User: How does a binder cover a surface that mixes greasy side chains, charges and exposed backbone, without burying polar groups unpaired? That is the problem facing an 85-residue minibinder against a PDZ domain-containing protein from Clupeocephala.

The target sequence: MSKVIQKKNHWTTKVNECAVLKDARGDLNVQLLGGAENGEFAYIGQVNDGVVVYKNGKLTEGALILEVENLPISGLPLYDVQTVIKNCSGPIRLRTVRQGKR

The starting binder: SGDDEGEISPEIRRLIKSMLKRFRKLLEEIKEEGLDEEVAELLAEHFYLILEYWARKFGGDTRKVERIAERMIEDIRYQFLFYDQ

Predicted starting complex, target first:
Amino acid sequence: MSKVIQKKNHWTTKVNECAVLKDARGDLNVQLLGGAENGEFAYIGQVNDGVVVYKNGKLTEGALILEVENLPISGLPLYDVQTVIKNCSGPIRLRTVRQGKR
Amino acid sequence: SGDDEGEISPEIRRLIKSMLKRFRKLLEEIKEEGLDEEVAELLAEHFYLILEYWARKFGGDTRKVERIAERMIEDIRYQFLFYDQ
């Protein structure tokens, strides 16, 4: 098996943990896309680097969203994922898995 | 929701099981390339529950559920097996 060339410290191996602060309007300034109603895993879209504020870590555009605040978002429509975020006060913890897209 | 056992036809449940088996086979390939076991289990759970969501929402349309499953499998294959350019 010729795994040596392509597996070496690639982006696909680990869960990324990140905490993002809401701004004064309650926004994360991170685009969320996909979700069950689109027949897709939920994923991170555009991250507005000039505005987004992290408590920990960093989000990567294209990363699949696995959990929000330790709540598995498996099978949820995007609206429900955003409702979970809306109802949390304080930093929002996200667990994502990295992808190579954008 | 507490009514999921009565809303999904046996045909669609069989389809979902078949597609999940295919997705798990893909996840085994990706784990050989370094994907964490925990991530693989979460992806399998997400895949299954997304198909259940569609099965409940659109009931008897097995072709639509199948096409969604196929698209998700190919998206994951492309992302995780052909990512490093």

Model: It has to match both shape and chemistry. Every structure and binding effect here is computed, not measured. Residues belong to the binder unless marked as the target's, and each mutant is compared with the working design, the best so far.

User: Leu42, in the second helix, rests on target Leu66. Is p.Leu42Tyr a stronger binder than the starting design?

Model: No, it is predicted to be weaker. Tyrosine keeps that contact and hydrogen-bonds to target Glu67 and Arg95. Those bonds may not repay the cost of fitting a larger, more polar group.

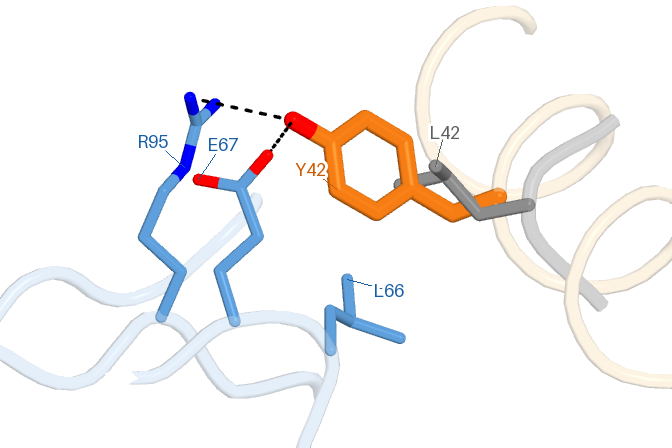
p.Leu42Tyr beside target Leu66, Glu67 and Arg95, with the old side chain gray, the new one orange and target residues blue. These views use one predicted model apiece and draw its polar contacts as dashes; a bond that most other predictions lack is treated as absent in the text.

User: In the same helix, Leu43 touches target Phe41, and Ile50 covers target Ala36, Gly39 and Phe41. What does p.Leu43Phe+p.Ile50Pro do?

Model: It weakens predicted binding. The binder shifts, Phe43 reaches target Phe41, Leu64, Leu66 and Val97, and Pro50 meets only target Gly75. Proline may disturb the helix, but either substitution could be responsible.

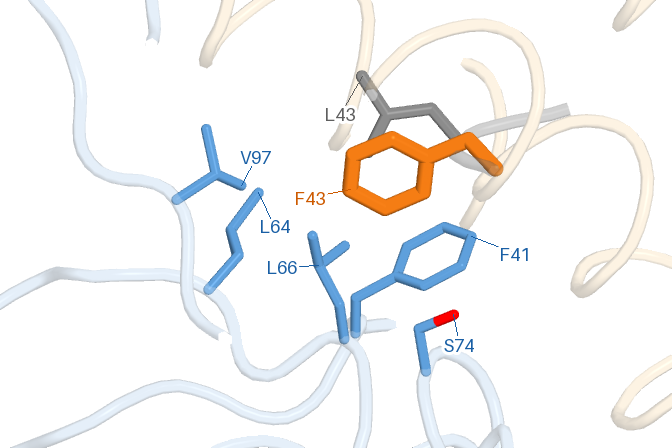
p.Leu43Phe with target Phe41, Leu64, Leu66 and Val97.

User: Does p.Leu43Tyr, at that same contact with target Phe41, cost anything?

Model: Yes, the predicted loss is large. Tyrosine touches target Phe41 and Leu64, while Glu45 leaves target Ser74. This hydrophobic spot probably accommodates a bulky, hydroxyl-bearing ring poorly.

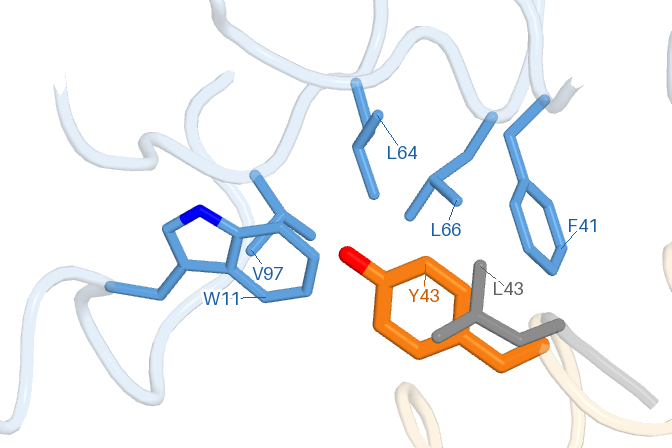
p.Leu43Tyr among target Phe41, Leu64, Leu66 and Val97.

User: Loop residue Gly34 grazes target Thr13, and Phe47 in the second helix grazes target Phe41. True or false: p.Gly34Asn+p.Phe47Trp binds less well than the working design.

Model: True, by prediction. Asn34 meets target His10 and Trp47 settles against target Phe41, but His46 loses target Leu66, and Glu45 and Leu49 lose target Ser74. The added bulk may unseat the helix.

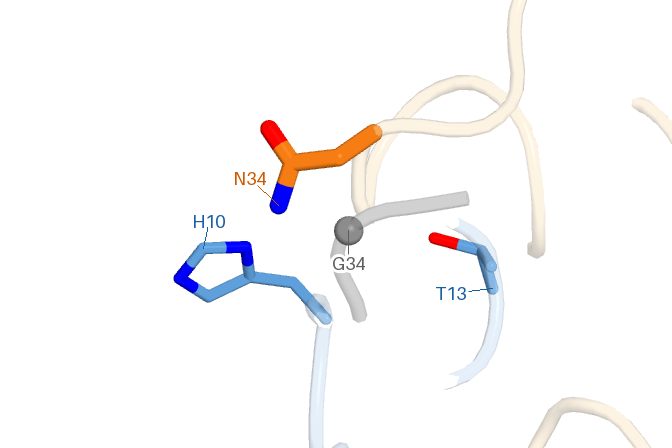
p.Gly34Asn near target His10 and Thr13.

User: Trp54, late in the second helix, hydrogen-bonds to the backbone of target Ala36 and lies against target Glu37 and Gly39. Is p.Trp54Gln stronger?

Model: Yes, it is predicted to be stronger, and becomes the working design. Glutamine bonds to the backbones of both target Ala36 and Glu37 and still touches target Gly39. Lys57 also bonds to the target's Glu37 backbone. A flexible amide probably suits these exposed peptide groups better than a rigid indole.

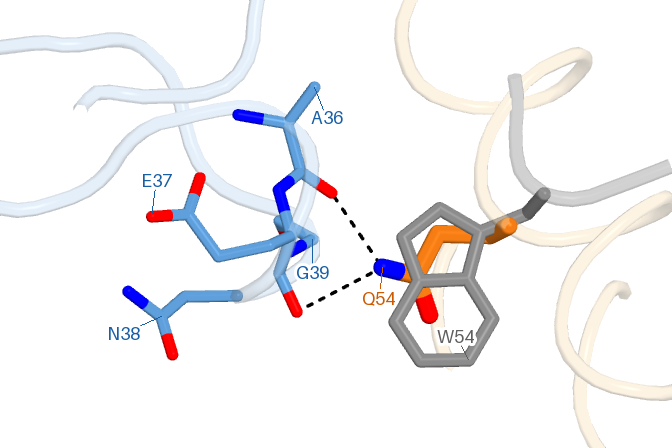
p.Trp54Gln beside target Ala36, Glu37, Asn38 and Gly39.

User: Gln79, in the third helix, touches and hydrogen-bonds to target Gln99, and pairs backbones with target Gly100. What does p.Gln79Glu do?

Model: Modelled binding weakens. Glutamate holds no lasting contact, and the binder shifts, pulling Ile68 and Met72 off target Gly39. Losing the amide's hydrogen-bond donor, or adding charge, may be the cause.

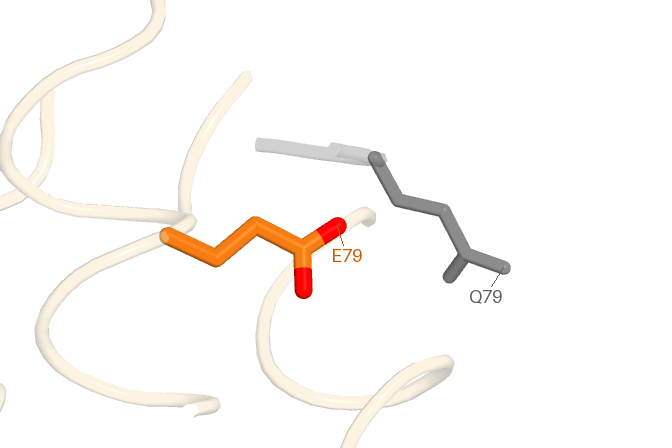
p.Gln79Glu, with the earlier binder overlaid on the mutant's pose and no target residue close enough to draw.

User: Phe23, in the first helix, touches target Phe41, while Phe82 in the tail has no regular partner. Is there a cost to p.Phe23Tyr+p.Phe82Tyr?

Model: Yes, predicted binding drops. The binder docks differently, and neither tyrosine keeps a contact. This pair alone cannot show which matters.

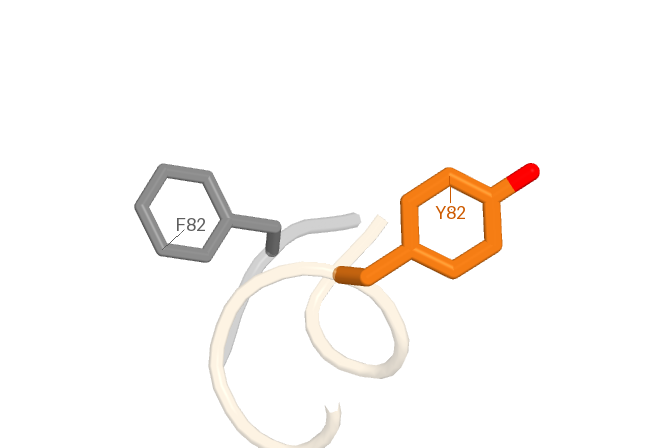
p.Phe82Tyr, with the earlier binder overlaid on the mutant's pose and no target residue within drawing range.

User: Next to the unengaged Phe82, Tyr83 brushes target Lys101 and Arg102. True or false: p.Phe82Ile+p.Tyr83Met binds less well.

Model: False; it is predicted to bind about as well. Neither new residue engages the target, suggesting these tail rings contribute little. The working design stays.

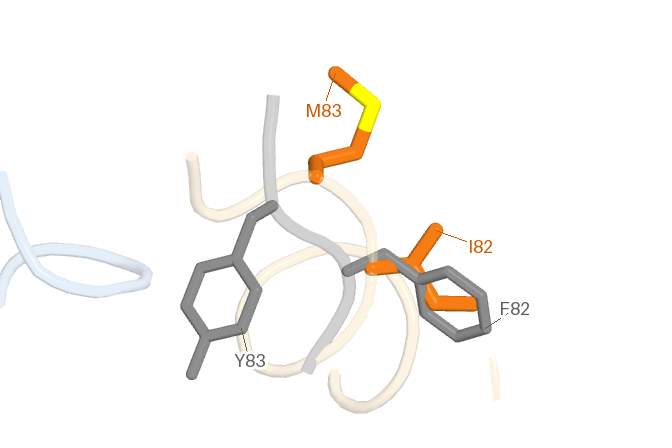
p.Phe82Ile+p.Tyr83Met, with the earlier binder overlaid on the mutant's pose and no target residue near enough to show.

User: In the third helix, Met72 spans target Gly39 and Phe41, and Leu81 has no steady partner. Is p.Met72Ile+p.Leu81Ile stronger?

Model: No, weaker in the prediction. Ile81 pairs backbones with target Lys8, but Ile72 loses target Gly39 and Phe23 loses target Phe41. Branched isoleucine may lack methionine's reach, though the two effects are not separated.

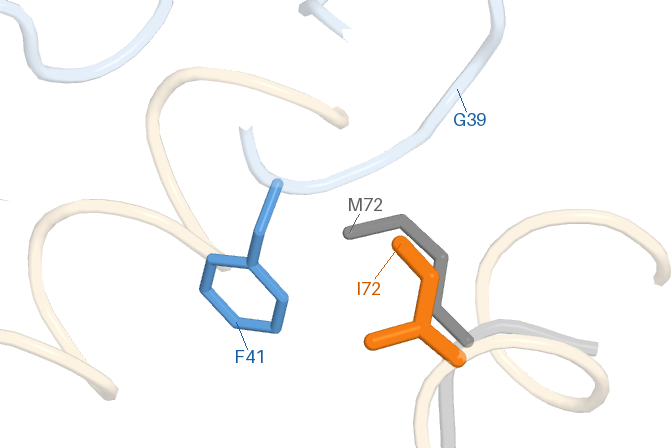
p.Met72Ile with target Gly39 and Phe41.

User: Loop residue Leu35 lies on target Thr13, and Leu42 on target Leu66. What does p.Leu35Ile+p.Leu42Trp do?

Model: It lowers predicted binding. Ile35 only skims target Thr13, and the binder shifts as Trp42 touches target Leu66 and bonds to its backbone. Together with the tyrosine mutant, this hints that large rings fit position 42 poorly.

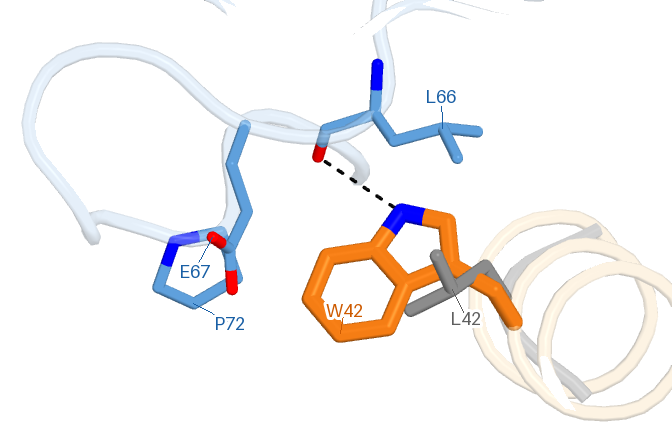
p.Leu42Trp near target Leu66, Glu67 and Pro72.

User: Glu45, in the second helix, leans on target Ser74. Does p.Glu45Gln cost anything?

Model: No, computed binding holds. Glutamine makes only a glancing contact there, so neither the charge nor close packing seems essential. The substitution is not kept.

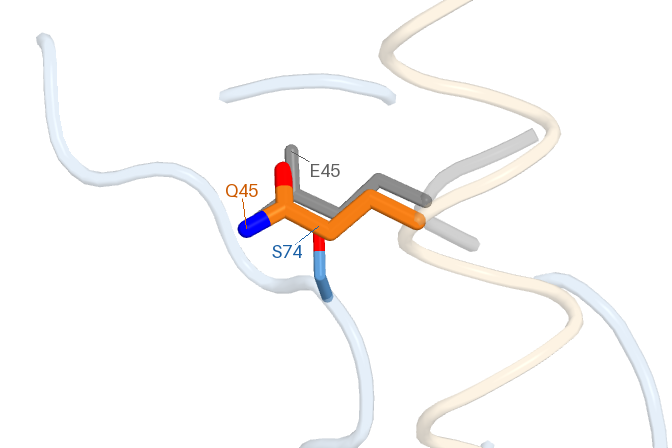
p.Glu45Gln beside target Ser74.

User: Phe82 has no settled contact. True or false: p.Phe82Tyr alone binds less well than the working design.

Model: False; predicted binding is about the same, and Tyr82 stays unengaged. The earlier loss with both tyrosines therefore seems to involve Tyr23 or the combination.

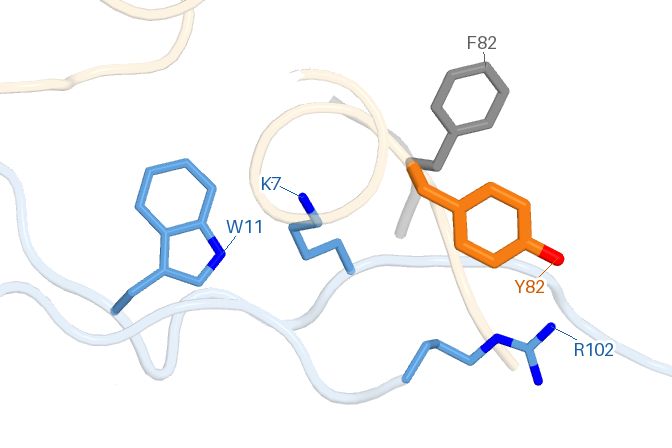
p.Phe82Tyr with target Lys7, Trp11 and Arg102.

User: Is p.Phe82Glu+p.Tyr83Gly stronger, replacing the idle ring and the one brushing target Lys101 and Arg102?

Model: No, it is predicted to be equivalent and is not kept. Neither replacement finds a lasting partner, even with those positive charges nearby.

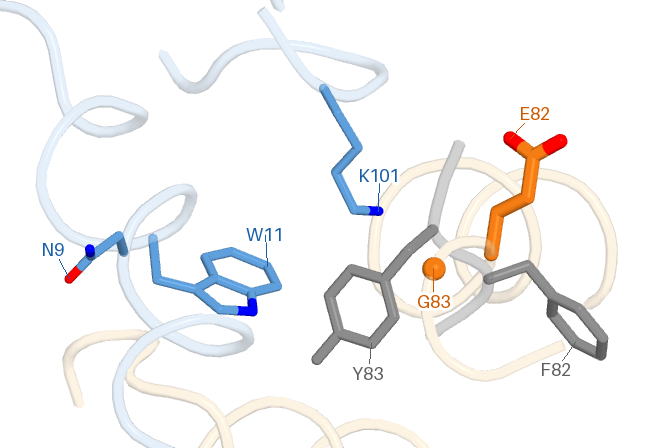
p.Phe82Glu+p.Tyr83Gly with target Asn9, Trp11 and Lys101.

User: Leu49, in the second helix, touches target Ser74, and Gln79 holds target Gln99 and Gly100. What does p.Leu49Gly+p.Gln79Asn do?

Model: It strengthens predicted binding, so both join Gln54 in the working design. Gly49 just grazes target Gly75. Asn79 loses the hydrogen bond to target Gln99 but keeps the packing and the backbone bond to target Gly100. Asp36 now pairs backbones with target Thr13, and both Asp36 and Val39 reach target Lys14. Smaller residues may let the binder settle differently, but neither can be credited alone.

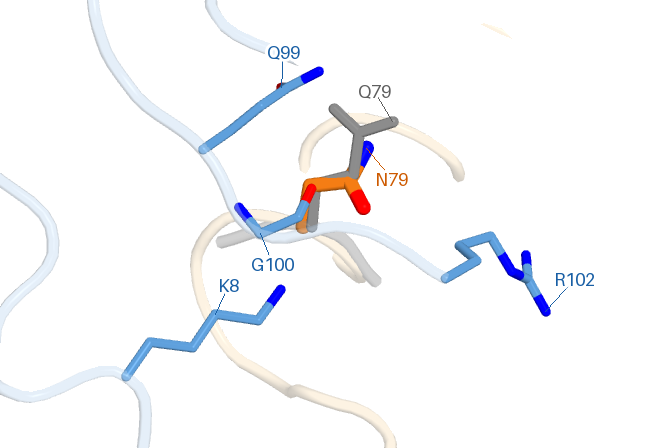
p.Gln79Asn with target Lys8, Gln99, Gly100 and Arg102.

User: Glu33 ends the first helix without a regular target contact. Does p.Glu33Ala cost anything?

Model: No, modelled binding holds. Alanine merely brushes target Trp11, so this position seems peripheral. The working design stays.

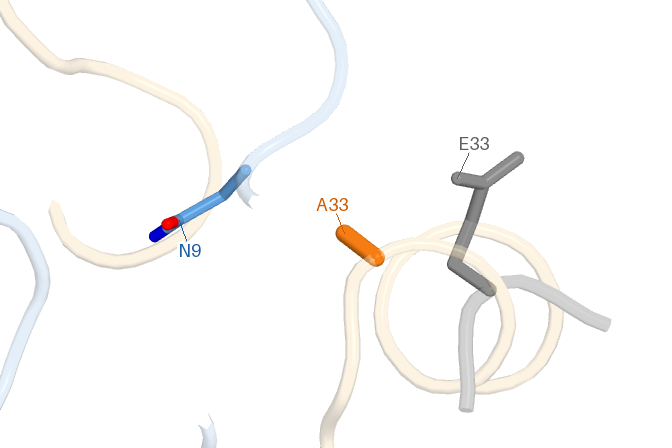
p.Glu33Ala near target Asn9.

User: Arg71, in the third helix, hydrogen-bonds to the backbones of target Asn38 and Gly39. True or false: p.Arg71Met binds less well.

Model: False; it is predicted to bind about equally, and is not kept. Methionine loses both bonds, while Lys57 regains one to the target's Glu37 backbone. That may compensate, or such exposed bonds may be worth little.

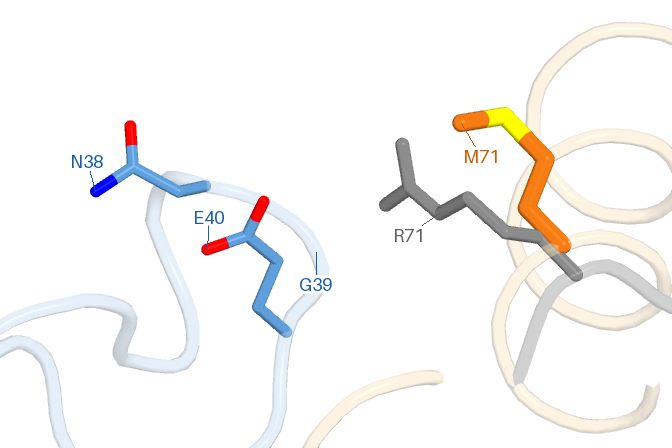
p.Arg71Met beside target Asn38, Gly39 and Glu40.

User: In the second helix, Glu38 forms a salt bridge with target Arg95, and Leu43 touches target Phe41. Is p.Glu38Trp+p.Leu43Ala stronger?

Model: No, it is predicted to be weaker. Trp38 trades the salt bridge for contact with target Val15, Ala43 hardly reaches target Phe41, and Asp36 releases target Thr13 and Lys14. Lost charge pairing, lost packing or both could explain it.

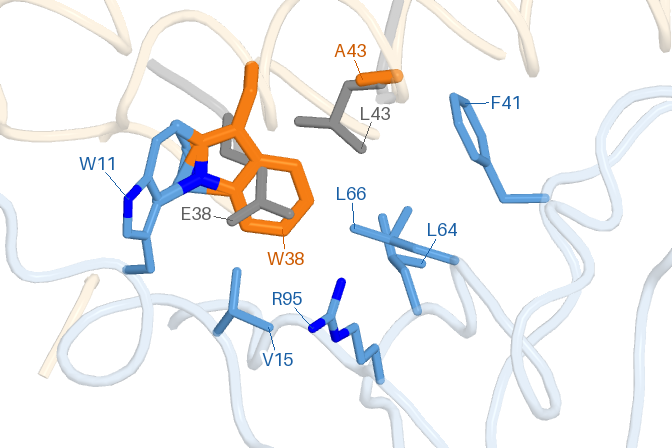
p.Glu38Trp+p.Leu43Ala with target Val15, Phe41, Leu66 and Arg95.

User: Val39, in the second helix, nestles against target Lys14, Val15 and Val97, while Ile68 in the third touches target Gly39. What does p.Val39Trp+p.Ile68Val do?

Model: Predicted binding weakens. Trp39 loses target Lys14 but adds target Leu66 and Arg95, and Val68 keeps its contact. Crowding by tryptophan is plausible, though the contacts do not settle it.

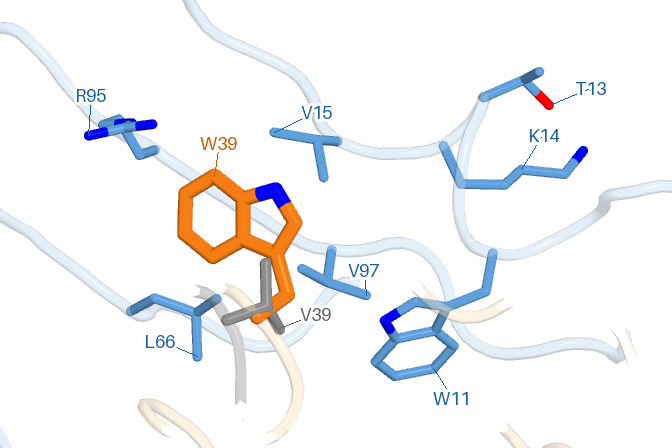
p.Val39Trp among target Lys14, Val15, Leu66, Arg95 and Val97.

User: Phe23 and the third helix's Ile76 both touch target Phe41. Does p.Phe23Tyr+p.Ile76Leu cost anything?

Model: No, predicted binding holds. Tyr23 makes only faint contact with that ring and Leu76 leaves it, so these contacts seem to have some slack. Tyr23 is evidently tolerated in this setting, but the pair is not kept.

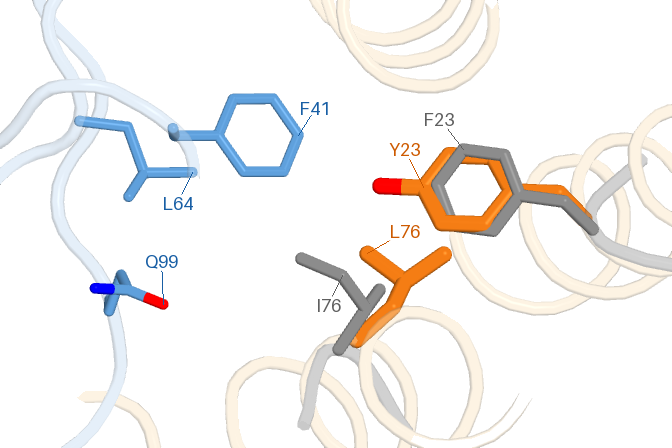
p.Phe23Tyr+p.Ile76Leu with target Phe41, Leu64 and Gln99.

User: Which design comes out best, and what does this target want?

Model: The best carries p.Leu49Gly+p.Trp54Gln+p.Gln79Asn. It is predicted to bind far better than the starting design, with a confidently modelled interface.

Its sequence: SGDDEGEISPEIRRLIKSMLKRFRKLLEEIKEEGLDEEVAELLAEHFYGILEYQARKFGGDTRKVERIAERMIEDIRYNFLFYDQ

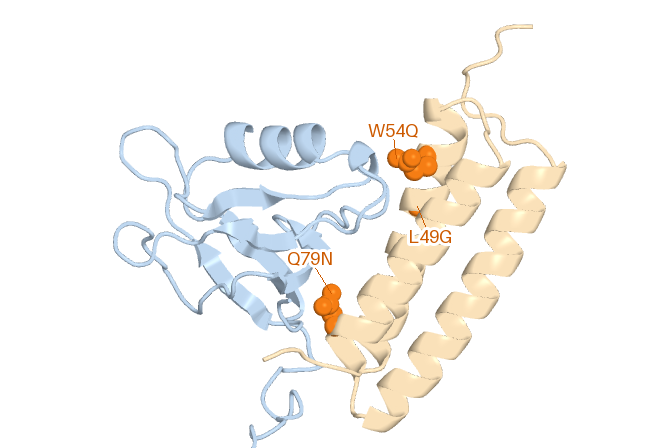
The final complex, with the target pale blue, the binder pale orange and side chains that differ from the start as orange spheres.

The predictions favor a hydrophobic center of modest-sized side chains: Val39 on target Val15 and Val97, Leu42 on target Leu66, and Leu43, Ile50 and Met72 around target Phe41. His46 bridges target Phe41, Leu66 and Ser74, though it goes untested.

At the edges, they favor glutamine at 54 for the backbone of target Ala36 and Glu37, and a neutral amide at 79 beside target Gln99, with asparagine doing best alongside Gly49. Glu38 is worth keeping opposite target Arg95, although its effect is not isolated. Positions 33, 45, 71, 82 and 83 tolerate the replacements tried.

They disfavor tyrosine at 42 and especially at 43, and glutamate at 79. On the weaker evidence of paired substitutions, they also argue against tryptophan at 38, 39, 42 or 47, phenylalanine or alanine at 43, proline at 50 and isoleucine at 72. On this surface, extra contacts from a larger side chain repeatedly fail to improve predicted binding.